# Mutating a Minibinder Against a Metallo-beta-lactamase Domain

The target is a metallo-beta-lactamase domain-containing protein from Actinomycetes.

Target sequence: MRLTVLGGSGAWPTAVQACSGYLVEYDGFRLLLDPGYATLPRLLRHHTVDAVDAVLVSHGHPDHCADLNPLLRARGLSEDPPPPLPVYAPHGALDAVLALDRPGMLAAAYRLHGFDPGERFAIGPFTVATRLLPHFVPNAGIRLSTPGGVLAYTGDTGPSTDIPRLAEGADLFLSEATYVHRVPDDDAPYLLTAELAGRYAQQAGAARLLLTHLWPGTDATAAGEAAAGFFGRSIDVALPDLVVTTAS

Starting binder sequence: NEEEELIEEEFYREADELLVLIAMGKDFEEAKKKLEEFMEKYKDYDNPEFKSVMEFIEDMFYDVLAEAEAEN

This is the structural model for those sequences.
């Protein structure tokens, strides 16, 4: 299993980094996790829009789904449109982004599969398990399993005993780390620190930790060091075009 | 059974609330009191996952407290 970071910026993009977006490949199947702000231009550095086989969205905040609109436009408005793109998201999460264009304009470009966090299903070669994790809106923590390994992705979440369950024995734990050391009071139920992400990676027995969702201006080196205080294995911070491969 | 599921739901709800309180990094006397009440309430349950969660929360509390004291 191979993960390519399209972006790891939290809340809004920068000149050099898109918001959340990760391309996960196994057995020739390409799954796009969260098409956040500016992830389409990053995807196009590696692949055409036809090369994406499915989309899986953690939650409906626009830094995780806004580029779904231009992705669907690039596919559906082309002279030779590919088949409808399967799109999986929590029920209602994509209502706003799918309403950007006039009704029906992009209807043939996608097929929406709504789910409730906690459901399990298959997407191509991936066995998908989801868990509801605490955020300002319903958020699906995502566990992708293949014969080639296991990837766990938090989406955006506050502290929860379900996080180490999601990440149990994962080859790659992709965790949000919005803050390095301290969470502001209003965000404490809904966002993590890099320290706590490191604690969860250690408790889960993850093989590798990839920190993501750092707000612009956050010190990535400090985030990695904070997590390393609690996690004794491999730690990376999400940067554009970073590739992580699980053993197989 | 239904009773065990209700106890488990209550345990994890209380654990999650305590995690949030600790993550705020303040009101340490209140957080410590709630931690001690939680530990006492569940101390006699023979469940390895409960014990693992309780240890995690306790370790986190004292680390957060130590970090806050070092900054002052």
């Amino acid at each position: 299993m191979r993960l390519t970071v399209l972006g790891g910026s939290g809340a809004w993009p920068t000149a050099v980094q898109a918001c959340s977006g990760y391309l996960v490949e196994y057995d020739g199947f390409r799954l796009l996790l969260d098409p956040g702000y500016a992830t389409l231009p990053r995807l196009l550095r590696h692949h055409t829009v036809d090369a994406v086989d499915a989309v899986l969205v953690s939650h409906g905040h626009p830094d995780h789904c806004a580029d779904l609109n231009p992705l669907l436009r690039a596919r559906g408005l082309s002279e030779d449109p590919p088949p409808p793109l399967p799109v999986y998201a929590p029920h209602g999460a994509l209502d706003a982004v799918l309403a950007l264009d006039r009704p029906g304009m992009l209807a043939a470009a996608y097929r929406l599969h709504g789910f409730d966090p906690g459901e399990r299903f298959a997407i191509g070669p991936f066995t998908v398990a989801t868990r509801l994790l605490p955020h300002f809106v319903p958020n699906a923590g995502i566990r992708l399993s293949t014969p080639g390994g296991v990837l766990a992705y938090t989406g955006d979440t506050g502290p929860s005993t379900d996080i180490p369950r999601l990440a149990e024995g994962a080859d790659l734990f992709l965790s949000e780390a919005t803050y390095v050391h301290r969470v502001p009071d209003d965000d404490a139920p809904y966002l993590l620190t890099a320290e706590l992400a490191g604690r969860y990676a250690q408790q889960a027995g993850a093989a590798r930790l990839l920190l993501t969702h750092l707000w612009p201006g956050t010190d990535a080196t400090a985030a990695g060091e904070a997590a390393a205080g609690f996690f004794g294995r491999s730690i990376d911070v999400a940067l554009p075009d970073l590739v992580v491969t699980t053993a197989s | 059974n239904e009773e065990e599921e209700l106890i488990e739901e209550e345990f994890y709800r209380e654990a999650d609330e305590l995690l949030v309180l600790i993550a705020m990094g303040k009101d340490f006397e209140e957080a410590k009191k709630k931690l001690e009440e939680f530990m006492e309430k569940y101390k006699d349950y023979d469940n390895p996952e409960f014990k693992s969660v309780m240890e995690f929360i306790e370790d986190m509390f004292y680390d957060v407290l130590a970090e806050a004291e070092a900054e002052n």

All structures and binding outcomes described here come from computation rather than measurement.

## 1. F56H

Mutating F56H in the binder's third helix sharply decreases predicted affinity. In the parent, the phenylalanine lies against target residues L196, R199, Y200 and Q203, while the histidine variant cannot be placed reliably on the target. Histidine is smaller and more polar, so it probably covers this helical patch poorly. The starting design remains the parent.

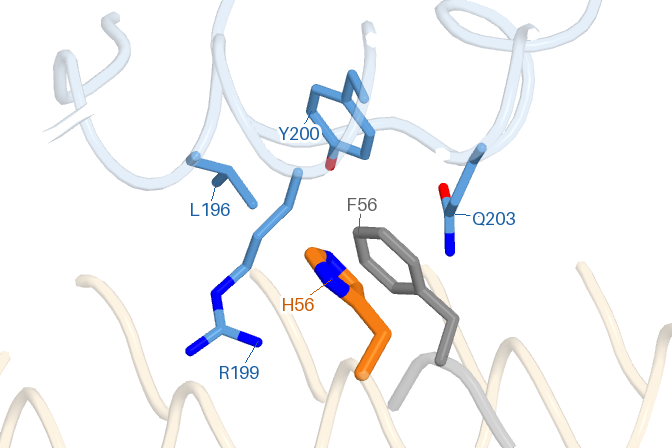
F56H beside target L196, R199, Y200 and Q203, with the old side chain in gray, the new one in orange and target residues in blue. Here and below, any dashes link polar atoms that lie close in one sampled model; the text goes by what most predictions agree on, which may be fewer bonds.

## 2. D59F

The D59F variant, also in helix 3, comes out far behind in the prediction. The aspartate only grazes target R199, and with phenylalanine there is no dependable model of the complex. Losing a negative charge near the arginine could matter, as could crowding by the ring, but the contacts do not settle the cause. The mutation is dropped.

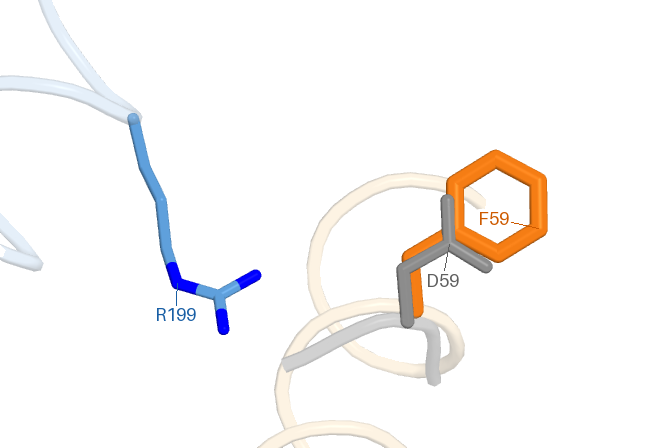
D59F near target R199.

## 3. E49P

Predicted affinity is essentially unchanged by E49P. The helix 3 glutamate forms a salt bridge with target R165, whereas proline makes no lasting contact, and binder Y12 also loses its hydrogen bond to R165. These interactions apparently contribute little in this parent, perhaps because water competes for them. The parent keeps E49.

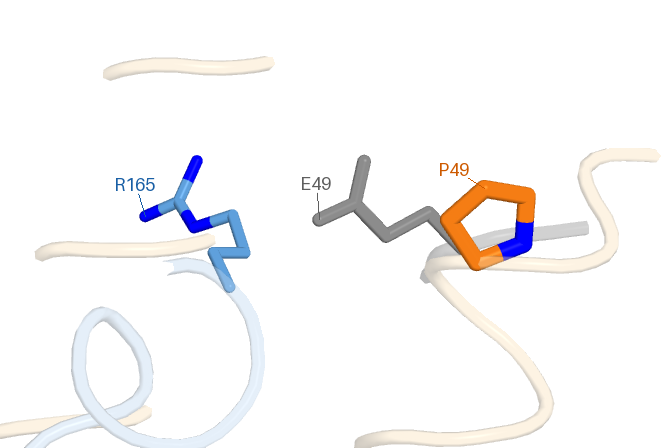
E49P near target R165.

## 4. D16N

In helix 1, D16N is expected to help. The aspartate hydrogen-bonds to both the backbone and the side chain of target T161, and asparagine retains only the backbone bond. The contacts alone therefore do not explain the gain. One possibility is that a neutral amide sits more comfortably against this loop, which also carries the acidic D162. This variant becomes the parent.

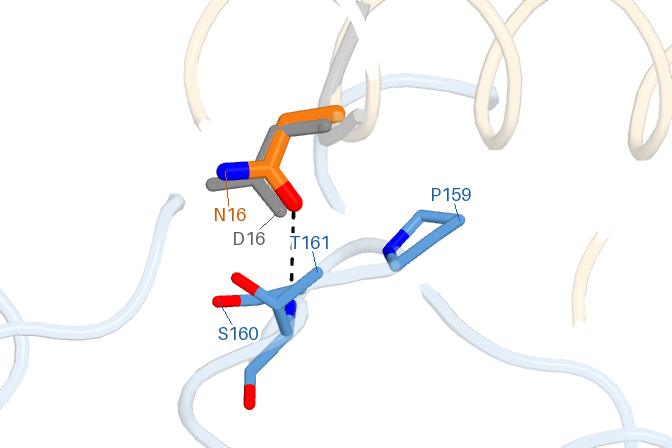
D16N beside target P159, S160 and T161.

## 5. Y12D

Predicted affinity increases with Y12D, one turn earlier in helix 1. The tyrosine rests against target T161 and R165 and hydrogen-bonds to the arginine. Aspartate instead makes a hydrogen bond with T161 and a salt bridge with R165, while binder L19 loses its contact with target S160. A short carboxylate that engages both the threonine and the arginine seems to suit this polar spot better than an aromatic ring. Y12D is carried forward alongside D16N.

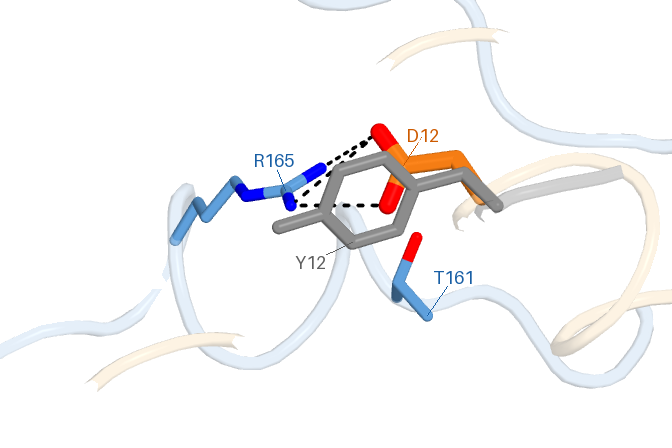
Y12D beside target T161 and R165.

## 6. V20W

V20W, in helix 1, is expected to hurt badly. Valine nestles among target P159, A188 and P189. Tryptophan still meets the prolines and adds a hydrogen bond to the P159 backbone, but it gives up A188.

Other contacts rearrange too. Binder N16 gains a hydrogen bond to target T161 as binder D12 loses its own. The binder's L19 and K26 settle against target S160 and D185, respectively, and its E71 separates from target R182. The bulky indole probably displaces the helix from a site that fits a compact side chain. V20 stays.

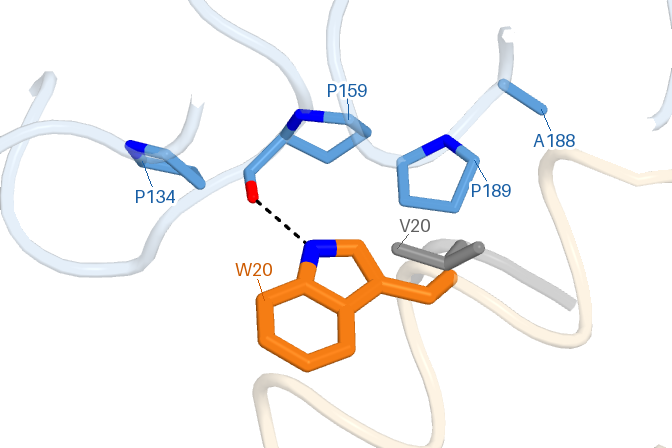
V20W among target P134, P159, A188 and P189.

## 7. N16R

The N16R variant comes out level with the parent in the prediction. Asparagine's hydrogen bond to the target T161 backbone disappears, and arginine merely brushes target P159 and S160. That bond thus looks dispensable, which fits the idea that removing the negative charge is what matters at position 16. The parent retains N16.

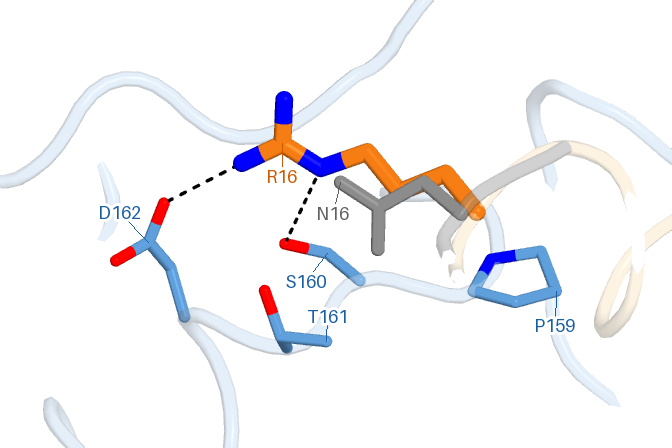
N16R near target P159, S160, T161 and D162.

## 8. K26L

With K26L, in the loop after helix 1, predicted affinity decreases steeply. Lysine forms a salt bridge with target D185, and leucine can touch that aspartate but cannot balance its charge. Binder V20 and M24 both lose contact with target A188, and the salt bridge from binder E71 to target R182 goes as well. The lysine's charge pair may help seat this whole end of the helix, and K26 is retained.

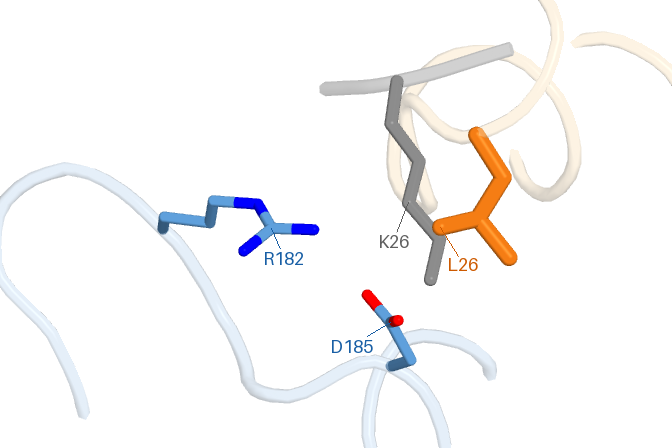
K26L near target R182 and D185.

## 9. A23D

A23D, near the end of helix 1, makes no appreciable difference to predicted affinity. Alanine has only glancing contact with target P159 and V183. Aspartate fits more closely against V183 but finds no salt bridge or hydrogen bond. There seems to be room for a slightly larger residue, with no net reward for this one. The parent is unchanged.

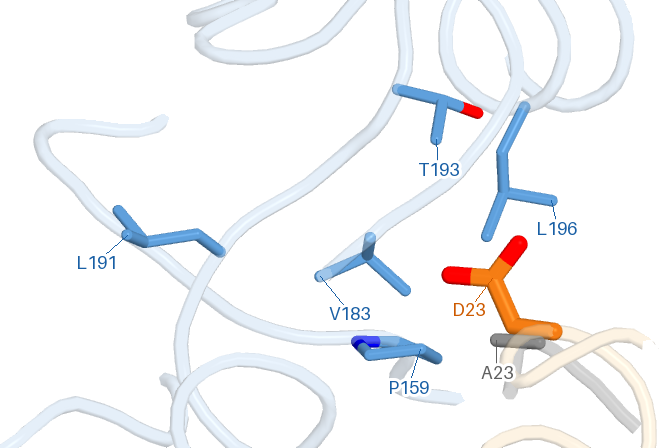
A23D among target P159, V183, L191, T193 and L196.

## 10. F56L

A large decrease in predicted affinity follows F56L. Leucine preserves the contacts with target R199, Y200 and Q203 but no longer reaches L196. Binder D63 also stops lying against R199, and a new hydrogen bond from binder S52 to target Q203 does not compensate. Taken with F56H, this suggests that neither a polar ring nor a smaller hydrophobic group can stand in for the broad, nonpolar phenyl ring. F56 is kept.

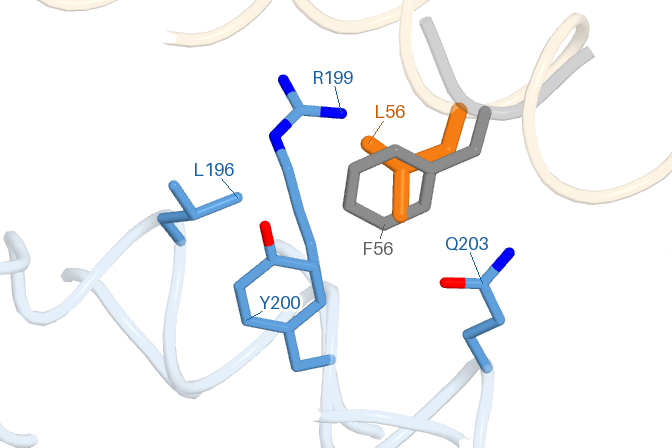
F56L beside target L196, R199, Y200 and Q203.

## 11. E37A

E37A is expected neither to help nor to hurt. The position lies in helix 2, and neither glutamate nor alanine makes sustained contact with the target. A neutral result is reasonable for a helix-friendly substitution away from the interface. The mutation is not adopted.

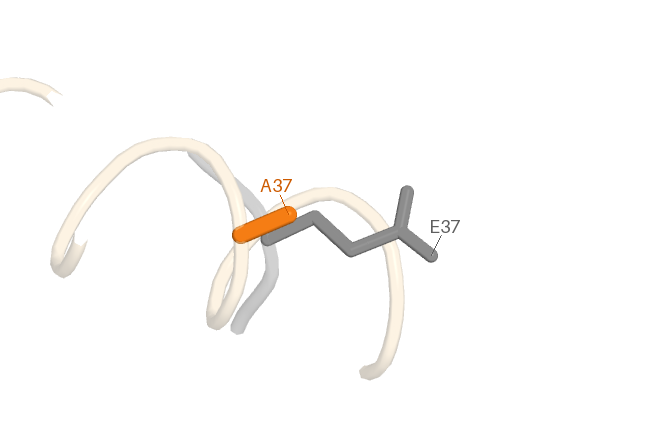
E37A, with no target residue close enough to be drawn.

## 12. E67R

Predicted affinity holds steady with E67R, late in helix 3. The parent's glutamate sits close to the like charge of target E195, and arginine turns that pairing into a salt bridge. The apparent improvement in chemistry brings no net gain, possibly because solvent screens both the repulsion and the attraction. E67 remains.

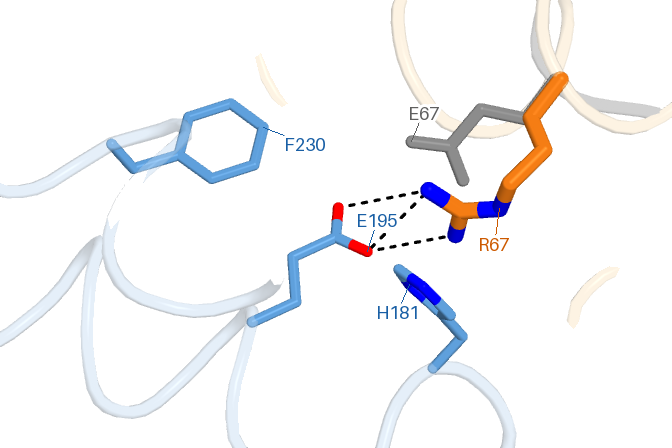
E67R near target H181, E195 and F230.

## 13. E67Q

The E67Q variant also ties with the parent in the prediction. Glutamine removes the negative charge and only skims target E195. With acidic, basic and neutral side chains faring alike, charge at binder position 67 appears to matter little. The parent again stays as it is.

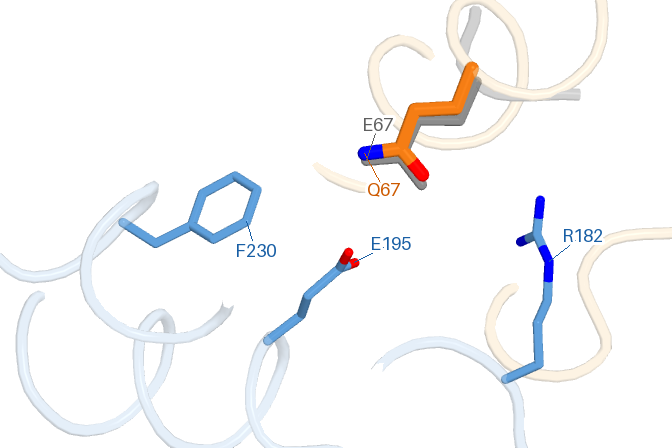
E67Q near target R182, E195 and F230.

## 14. G25K

G25K, in the loop after helix 1, comes out ahead in the prediction. Glycine has no persistent contact with the target. Lysine reaches across to hydrogen-bond with the backbone of target H181 and form a salt bridge with target E195, although binder E71 loses its salt bridge to target R182.

Pairing with E195 brings no predicted benefit from position 67, so the advantage here may come from tying that acid and the neighboring target loop to a single side chain. This variant becomes the parent.

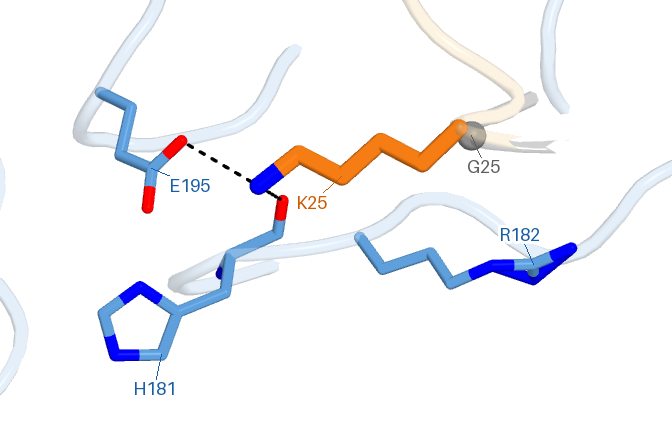
G25K beside target H181, R182 and E195.

## 15. A23R

Introducing A23R greatly decreases predicted affinity. In this parent, alanine lightly touches target P159, and the arginine variant yields no trustworthy binding arrangement. Since aspartate is tolerated in an earlier parent, the much longer arginine may overfill the space or place its charge too near binder K25. Without a reliable structure, both explanations are tentative. The mutation is discarded.

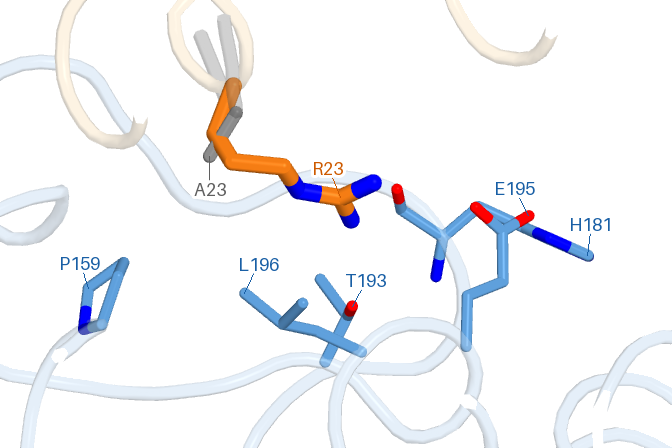
A23R, with the variant overlaid on the parent's pose, near target P159, H181, T193, E195 and L196.

## The final design

The best design is variant 14, which combines Y12D, D16N and G25K. It comes out far ahead of the starting binder in the prediction, and its interface is modelled with confidence.

Final binder sequence: NEEEELIEEEFDREANELLVLIAMKKDFEEAKKKLEEFMEKYKDYDNPEFKSVMEFIEDMFYDVLAEAEAEN

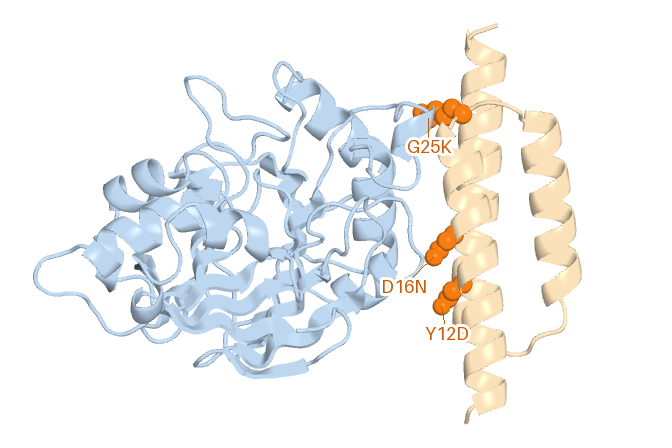
The final complex, with the target in pale blue, the binder in pale orange and side chains that differ from the start as orange spheres.

## What the target wants from a binder

The predictions favor nonpolar side chains of well-matched size at two sites. Binder position 56 is best served by phenylalanine, spanning target L196, R199, Y200 and Q203. Position 20 suits a compact valine among target P159, A188 and P189. Binder L19, M24, V53, M60 and D63 supply further modelled contacts, though their importance is untested.

Around these sites, the predictions favor precisely placed polar groups. Aspartate at binder position 12 engages target T161 and R165, and position 16 does better with asparagine than with an acid, with arginine an equal alternative. Lysines at binder positions 25 and 26 meet target E195 and D185, with K25 also reaching the H181 backbone.

The substitutions predicted to be costly are histidine or leucine at binder position 56, leucine at 26, and large residues such as tryptophan at 20, arginine at 23 and phenylalanine at 59. Positions 37, 49 and 67 tolerate the changes tried. A salt bridge is therefore no guarantee of higher predicted affinity, and the two that accompany gains each come from a side chain that also hydrogen-bonds to a target loop.